# A nanobody against a Bacteroidota Rieske domain-containing protein

The surface covered by this nanobody is built mainly from β-strands and adjoining loops of a Rieske domain-containing protein from Bacteroidota. It offers backbone groups for hydrogen bonding, a tryptophan, several aliphatic side chains and some acidic loop residues. All structures and binding outcomes described here were computed, and none was measured.

Target sequence: MILSKEYNWHWLAKSKEEIDFGKYDIIQIGIAEKIICLAKFKDGLYAYQALCPHAGAKMVMGYIDAQGNAVCPLHRFKFALKNGYNVTGEGYNMKIYPIQINDEGVFVGFRG

Starting nanobody: QVQLQESGGGLVQAGGSLRLSCAASGRTFSTYYMGWFRQAPGKEREFVATISTSGSLTYYTDSVKGRFTISRDNAKNTVYLQMNSLKPDDTAVYYCAALRYHVERGSPEKAVYYWGQGTQVTVSS

Predicted starting complex, target first:
């Protein structure tokens, strides 16, 4: 599979199962000079900005709800994991980073 | 492949300083986060410090903040650990490590791809 040219792709692991979440659904990692969140939800892996777009609270301290939304720990604004849309209607969108999984591993993309 | 070789360990009195070096072989040194871990006798290996590929981001375990400084020189394929105000509790084998990313909440050692051989640091009272 050929990864999209509009992103700079960074290898995370051989498989998503090799990414250690410990007892959490959300971890914060430093990669490619960025700090991002990784989250698991059902069988999916998602990547998004580390700080809440509203007030800059650390999204890693929040949670993932049953509908697949990342929930900010400070004011409980909700953002869909699949597209970053603010589902609670406050007018802020959360930046999502694409995840690609192929025979070579799991990759996260950042726009160049 | 990447091979990592530590140097600079030794015996030092409490309050003293040491500078550890880790030389990396291979053309891809600048693509890795680099780090230091340590293992005291009878304990599990623990995270000490990590530095991003460019050096712009650094991370430290709480017990070494303000005393240890991690740095890197990508032209020389070398990562350093400046260890000041050493305490007997800092006695351990120190391992250089190459990682693809740093985990701030979790098990940083599970992101390690290459380990060095280790260098002994002994801090006497």
């Amino acid at each position: 599979m050929i990864l999209s040219k509009e992103y700079n792709w960074h290898w995370l692991a051989k498989s998503k199962e090799e990414i250690d979440f410990g007892k959490y659904d959300i971890i914060q990692i430093g990669i490619a000079e960025k700090i991002i969140c990784l989250a698991k939800f059902k069988d999916g892996l998602y990547a998004y900005q580390a700080l809440c777009p509203h007030a800059g609270a650390k999204m890693v301290m929040g949670y993932i709800d049953a509908q697949g939304n990342a929930v900010c720990p400070l004011h409980r604004f909700k953002f869909a994991l699949k597209n970053g849309y603010n589902v609670t209607g406050e007018g802020y969108n959360m930046k999502i980073y694409p995840i690609q999984i192929n025979d070579e591993g799991v990759f996260v993309g950042f726009r160049g | 492949q990447v091979q990592l070789q530590e140097s600079g360990g030794g015996l030092v009195q409490a309050g003293g300083s040491l500078r550890l070096s880790c030389a990396a072989s291979g053309r891809t040194f600048s693509t890795y986060y680099m780090g230091w871990f340590r293992q005291a006798p009878g304990k599990e290996r623990e995270f000490v410090a990590t530095i991003s590929t460019s050096g712009s981001l650094t991370y430290y375990t709480d017990s070494v903040k303000g005393r240890f400084t991690i740095s890197r020189d990508n032209a020389k394929n070398t990562v350093y650990l400046q260890m000041n105000s050493l305490k007997p509790d800092d006695t351990a084998v120190y391992y250089c490590a190459a990682l693809r990313y740093h985990v701030e909440r979790g098990s940083p050692e599970k992101a390690v791809y290459y380990w060095g051989q280790g260098t002994q640091v002994t801090v006497s009272s």

Numbering runs sequentially along each chain and follows no antibody scheme. At the start, the binder's CDR1 lay against target G30 and I31, and CDR2 surrounded target E33. CDR3 ran along the target strand containing Q28 and reached W11 and D20. Each variant was made from the best design so far, called the baseline, and compared with it.

## H102→Y

Binder H102, in CDR3, formed a backbone-to-backbone hydrogen bond with target G30. With tyrosine there, the modelled interaction was about as strong, and the baseline stayed. The bond persisted, as suits a contact that needs no particular side chain.

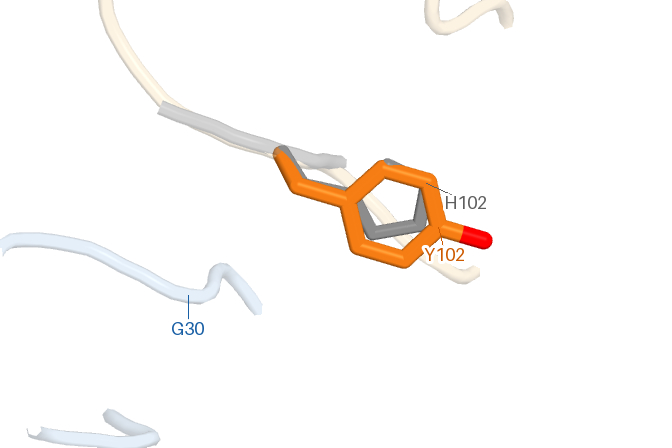
H102→Y beside target G30, with the old side chain gray, the new one orange and target residues blue, as in all the close-ups. These views use one predicted model apiece and draw its polar contacts as dashes; a bond that most other predictions lack is treated as absent in the text.

## S107→A

Binder S107, also in CDR3, hydrogen-bonded to target D20. The alanine variant performed much like the baseline in silico and was not kept. Alanine has no hydroxyl and made no steady target contact, which suggests that the serine's bond contributed little.

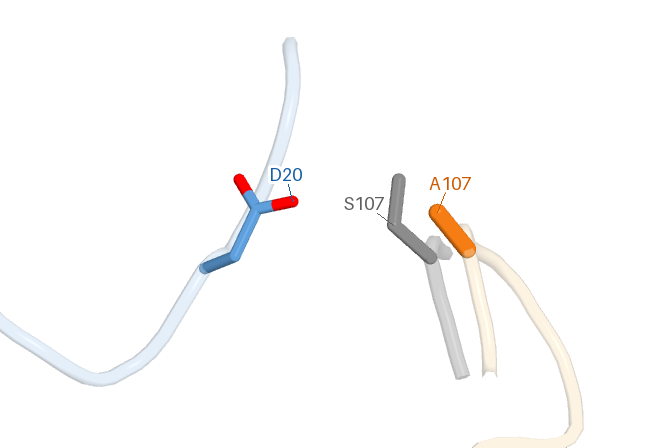
S107→A near target D20.

## R105→M

In CDR3, binder R105 rested against target Y24 and V60 and hydrogen-bonded to the backbone of I26 and V60. Methionine left predicted binding essentially unchanged, so arginine stayed. Only the V60 packing remained, implying that the arginine's polar contacts were dispensable.

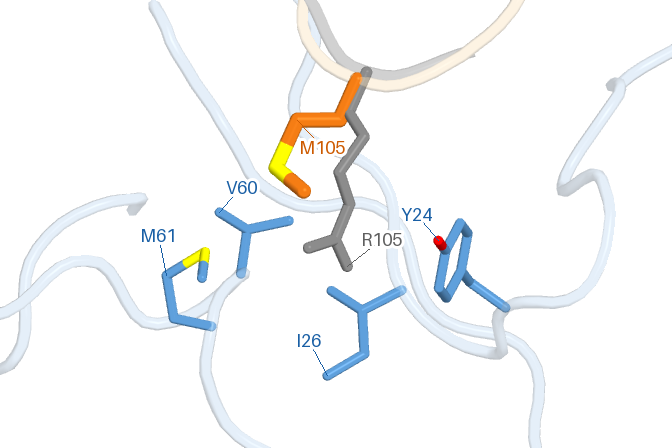
R105→M with target Y24, I26, V60 and M61.

## Y113→D

Binder Y113, near the end of CDR3, lay against target W11. The aspartate variant outperformed the starting design in silico and became the baseline. D113 made no steady target contact, but binder R100 gained a hydrogen bond to the target L12 backbone, and binder L57 reached target I35. Removing the ring may have let R100 settle more favorably, with the nearby negative charge perhaps helping to position it.

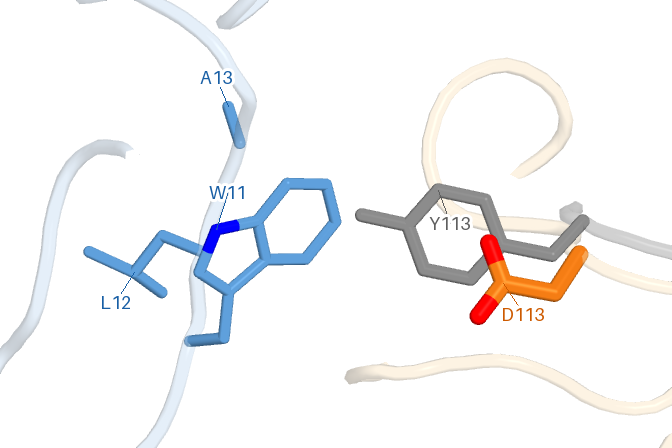
Y113→D with target W11, L12 and A13.

## Y33→R

Binder Y33, in CDR1, covered target G30 and I31 and hydrogen-bonded to the backbone of target I31 and E33. Arginine made the modelled interaction weaker and was discarded. It still touched G30 and bonded to the backbone of G30 and A32, but lost I31. A flexible, charged chain probably covers this patch less well than a flat ring.

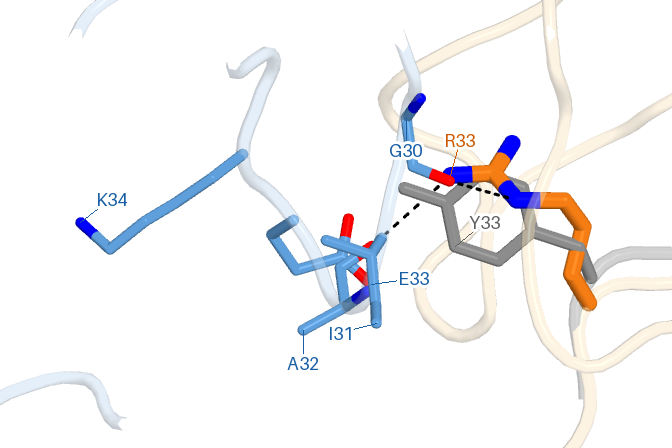
Binder Y33→R against target G30, I31, A32, E33 and K34.

## S52→N

Binder S52, in CDR2, hydrogen-bonded to target E33. The asparagine variant was expected to bind about equally well, and the baseline stood. N52 preserved the bond, although binder T53 lost its backbone bond to the same glutamate. Another compact hydrogen-bond donor could apparently fill the role.

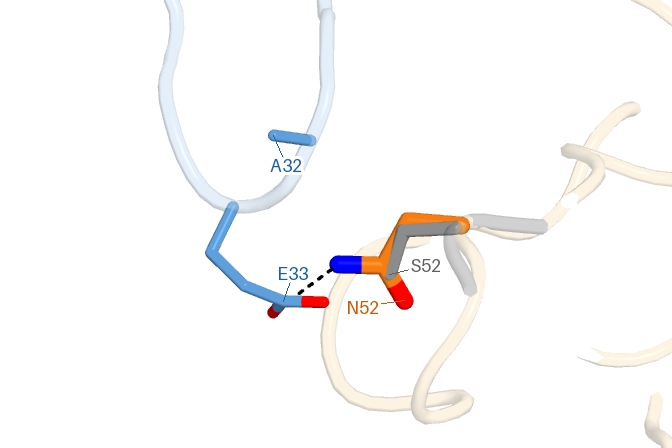
S52→N beside target A32 and E33.

## R105→K

In this baseline, binder R105 touched target Y24 and V60 and bonded to the V60 backbone. Lysine made no appreciable difference in silico and was not adopted. It only grazed target M61. Since both lysine and methionine shed contacts without penalty, this position seemed peripheral.

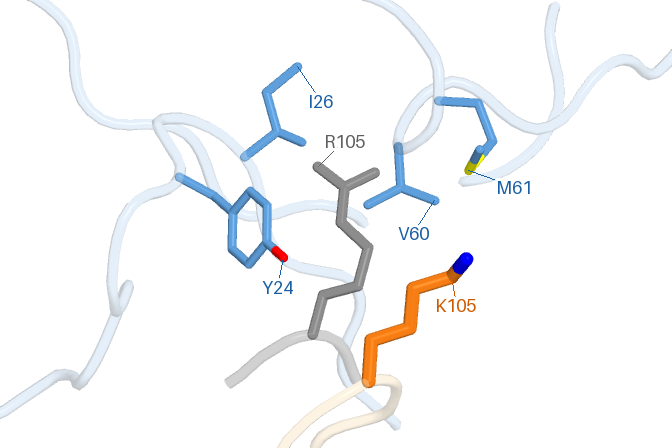
R105→K with target Y24, I26, V60 and M61.

## R100→L

Binder R100, in CDR3, lay against target W11 and hydrogen-bonded to the L12 backbone. The leucine variant underperformed in silico, so R100 remained. Leucine kept the W11 contact but had no side-chain donor for L12. The missing bond is a plausible cause, as is the loss of a cation beside the tryptophan ring.

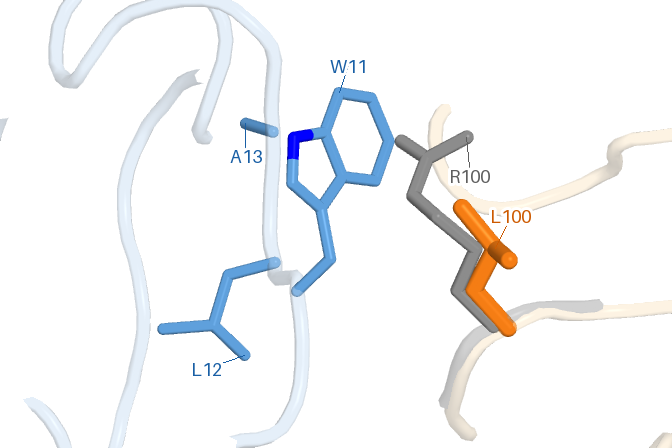
R100→L with target W11, L12 and A13.

## Y33→E

Binder Y33 provided a ring over target G30 and I31 and hydrogen bonds to the adjacent backbone. The glutamate variant was expected to be a weaker binder and was dropped. The new side chain merely brushed target G30, I31 and A32. With both charges disfavored here, loss of the tyrosine's packing and bonding geometry was the likeliest shared cause.

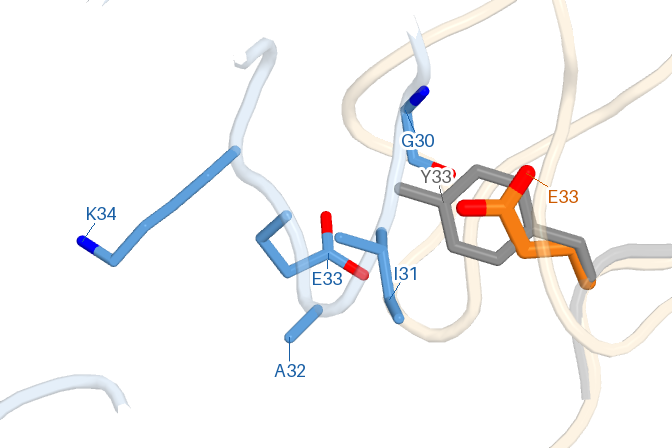
Binder Y33→E against target G30, I31, A32, E33 and K34.

## S52→Y

Binder S52 offered its small hydroxyl side chain to target E33. With tyrosine in its place, the design underperformed severely in silico and was set aside. The complex could not be modelled with confidence, so no new contacts could be assigned. Given that asparagine was tolerated, the ring was probably too bulky for the site.

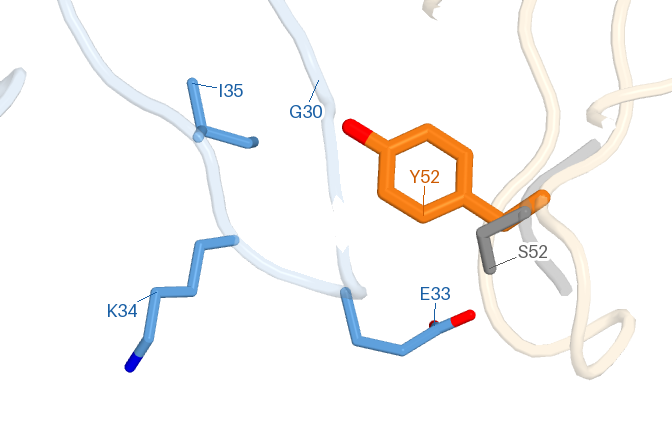
S52→Y with target G30, E33, K34 and I35, in an uncertain pose.

## S54→L

Binder S54, in CDR2, hydrogen-bonded to target E33 through both backbone and side chain. Leucine made the modelled interaction much stronger, and this variant became the baseline. L54 kept the backbone bond and lay against the glutamate. Binder S56 gained a backbone bond to E33, and binder L57 reached target K34, although binder V103 lost contact with target I29. Leucine may have helped CDR2 close around the glutamate, shielding its hydrogen bonds from water.

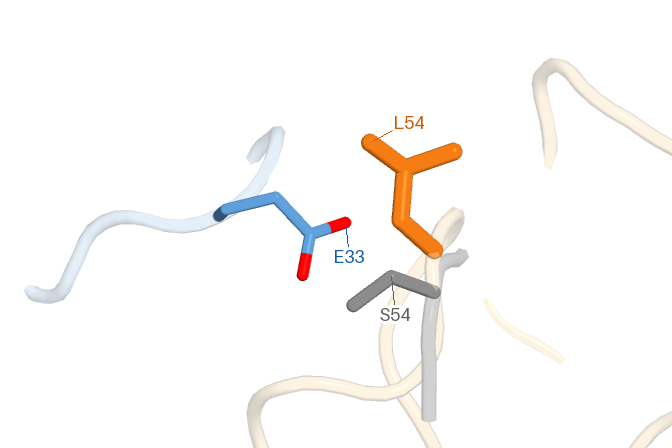
S54→L beside target E33.

## H102→Y with L54 and D113

Binder H102 still paired its backbone with target G30. On this baseline, the tyrosine variant was expected to be a stronger binder, and it was carried forward. The same backbone bond remained and no contact was added, so the contacts do not explain the gain. The edit had been neutral in the starting design, suggesting that its effect depended on the surrounding sequence.

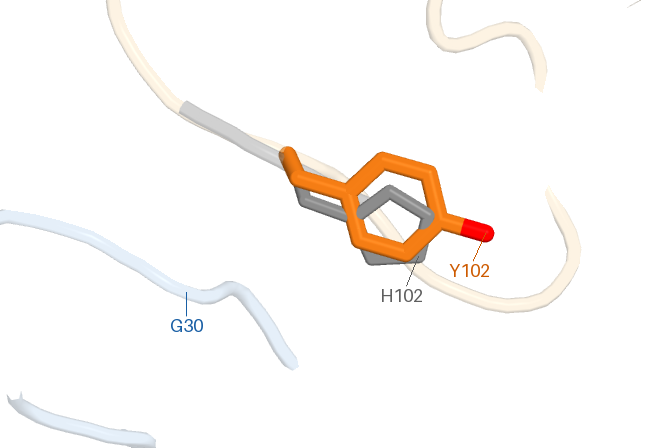
H102→Y beside target G30.

## K110→Y

Binder K110, in CDR3, lay against target D20 and formed a salt bridge with it. The modelled interaction got weaker with tyrosine, and lysine was retained. Y110 still touched D20, but a neutral ring cannot form the ion pair, which probably accounted for the loss.

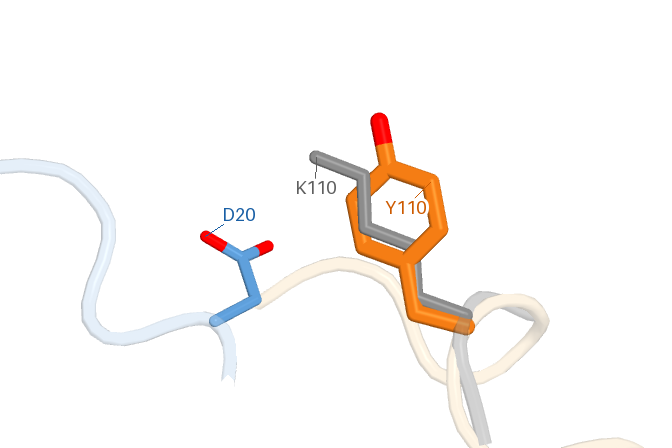
K110→Y beside target D20.

## T53→V

By now binder T53, in CDR2, bonded to target E33 only through its backbone. Valine performed on a par with threonine in silico, leaving the baseline unchanged. The backbone bond survived this swap between similar shapes, so the hydroxyl appeared unnecessary.

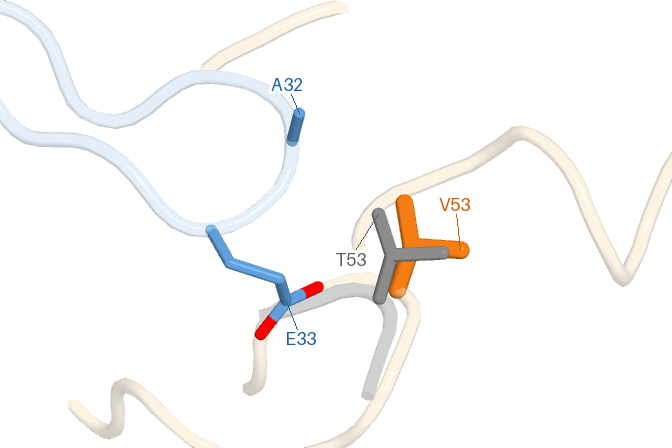
T53→V beside target A32 and E33.

## Y102→M

Binder Y102 met target G30 backbone to backbone. The methionine variant was expected to bind much as the baseline did and was not kept. The bond held, and binder E104 gained packing against target Q28. An aromatic ring was apparently not required at position 102.

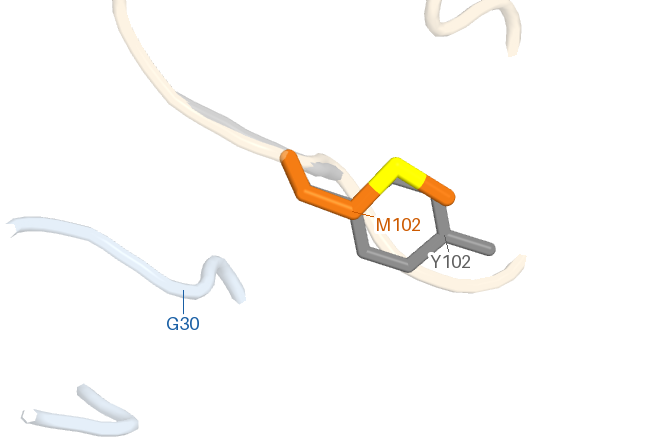
Y102→M beside target G30.

## R100→L with L54, Y102 and D113

Binder R100 still contacted target W11 and the L12 backbone. Leucine again weakened the modelled interaction and was rejected. As before, it kept the packing and lost the hydrogen bond. The same result in a second setting supported the inference that hydrophobic contact alone was insufficient here.

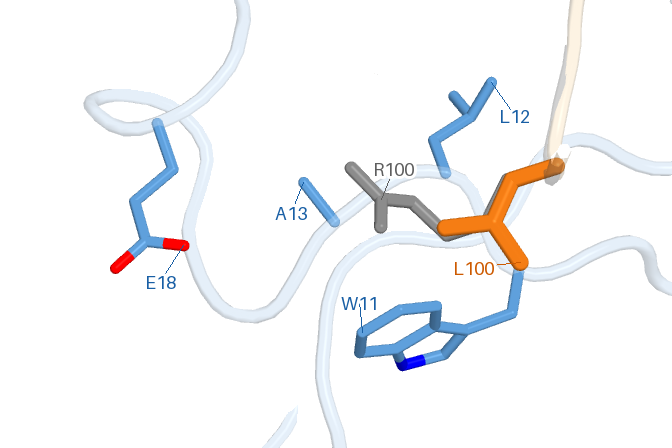
R100→L with target W11, L12, A13 and E18.

## L57→G

Binder L57, in CDR2, spanned target E33, K34 and I35. The glycine variant was expected to be a far weaker binder, so leucine stayed. G57 made only a glancing contact with E33. Removing the side chain probably left this stretch uncovered, and glycine may also have loosened the loop.

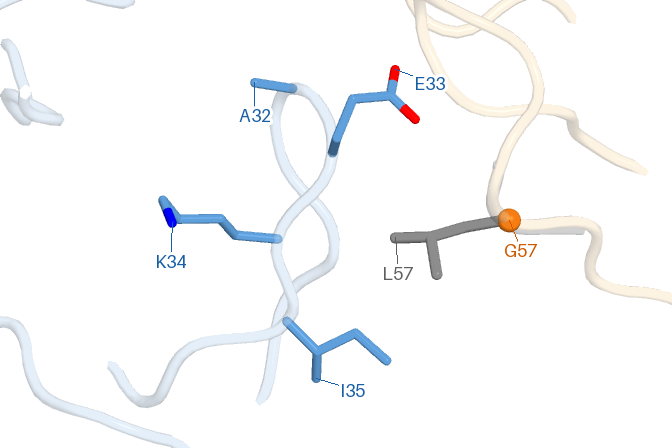
L57→G with target A32, E33, K34 and I35.

## D113→W

Binder D113 had only marginal contact with target W11. The tryptophan variant underperformed by a wide margin in silico and was discarded. W113 packed against W11, but binder R100 lost its bond to the target L12 backbone. That bond had also been absent with tyrosine at 113, suggesting that a large ring here interferes with R100.

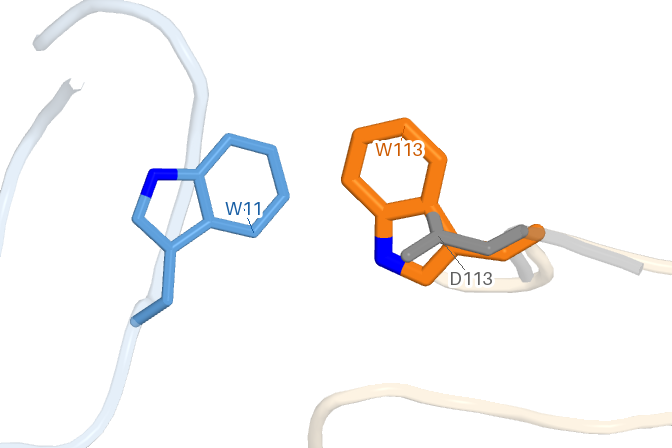
D113→W beside target W11.

## Y102→F

Binder Y102 held its backbone bond to target G30. With phenylalanine, the modelled interaction was comparable, and the baseline stood. The G30 bond remained, while binder E104 lost its hydrogen bonds to target Q28. Neither those bonds nor the tyrosine hydroxyl seemed decisive.

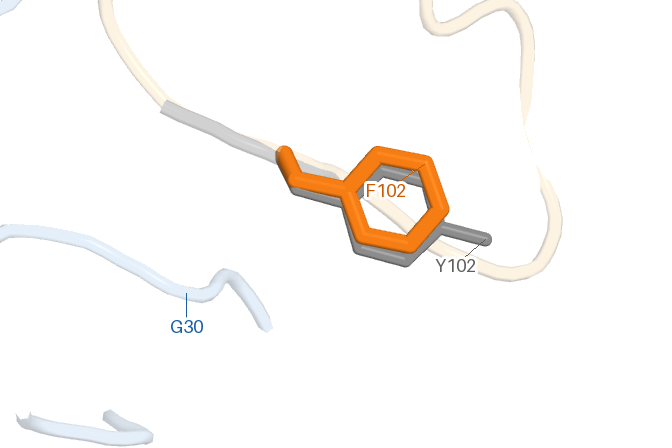
Y102→F beside target G30.

## The final design

The best design carried S54→L + H102→Y + Y113→D. It far outperformed the starting nanobody in silico, and its interface was modelled with confidence.

Final nanobody: QVQLQESGGGLVQAGGSLRLSCAASGRTFSTYYMGWFRQAPGKEREFVATISTLGSLTYYTDSVKGRFTISRDNAKNTVYLQMNSLKPDDTAVYYCAALRYYVERGSPEKAVDYWGQGTQVTVSS

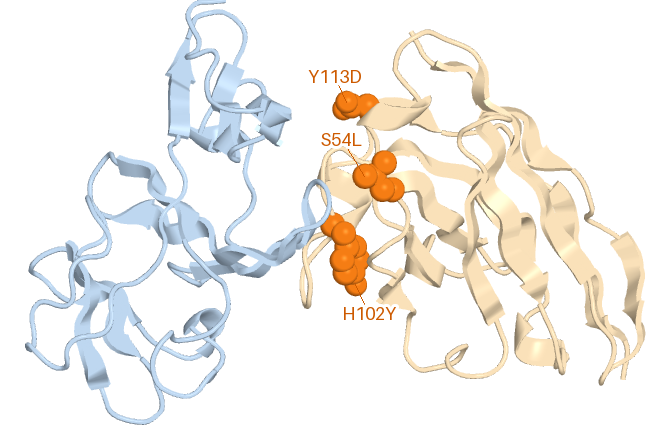
The whole final complex, with the target pale blue, the binder pale orange and the side chains that differ from the start as orange spheres.

## What the predictions favor

The predictions favor a CDR2 that encloses target E33 with both hydrogen bonds and hydrophobic cover. That means a compact donor, serine or asparagine, at binder position 52, backbone donors at 53, 54 and 56, and leucines at 54 and 57. In CDR1, tyrosine at binder position 33 is preferred over target G30, I31 and A32.

In CDR3, the models favor arginine at 100 for target W11 and the L12 backbone, the small, acidic aspartate at 113, and lysine at 110 opposite target D20. Position 102 pairs with target G30 through its backbone, and tyrosine, phenylalanine and methionine served about equally. Binder Y101 and V103 cover the aliphatic patch around target I29, and E104 bonds to target Q28, but these three were never edited. Binder positions 53, 105 and 107 tolerated the side chains tried.

The predictions argue against large rings at binder positions 52 and 113, a charged residue at 33, glycine at 57, and giving up the basic side chains at 100 and 110.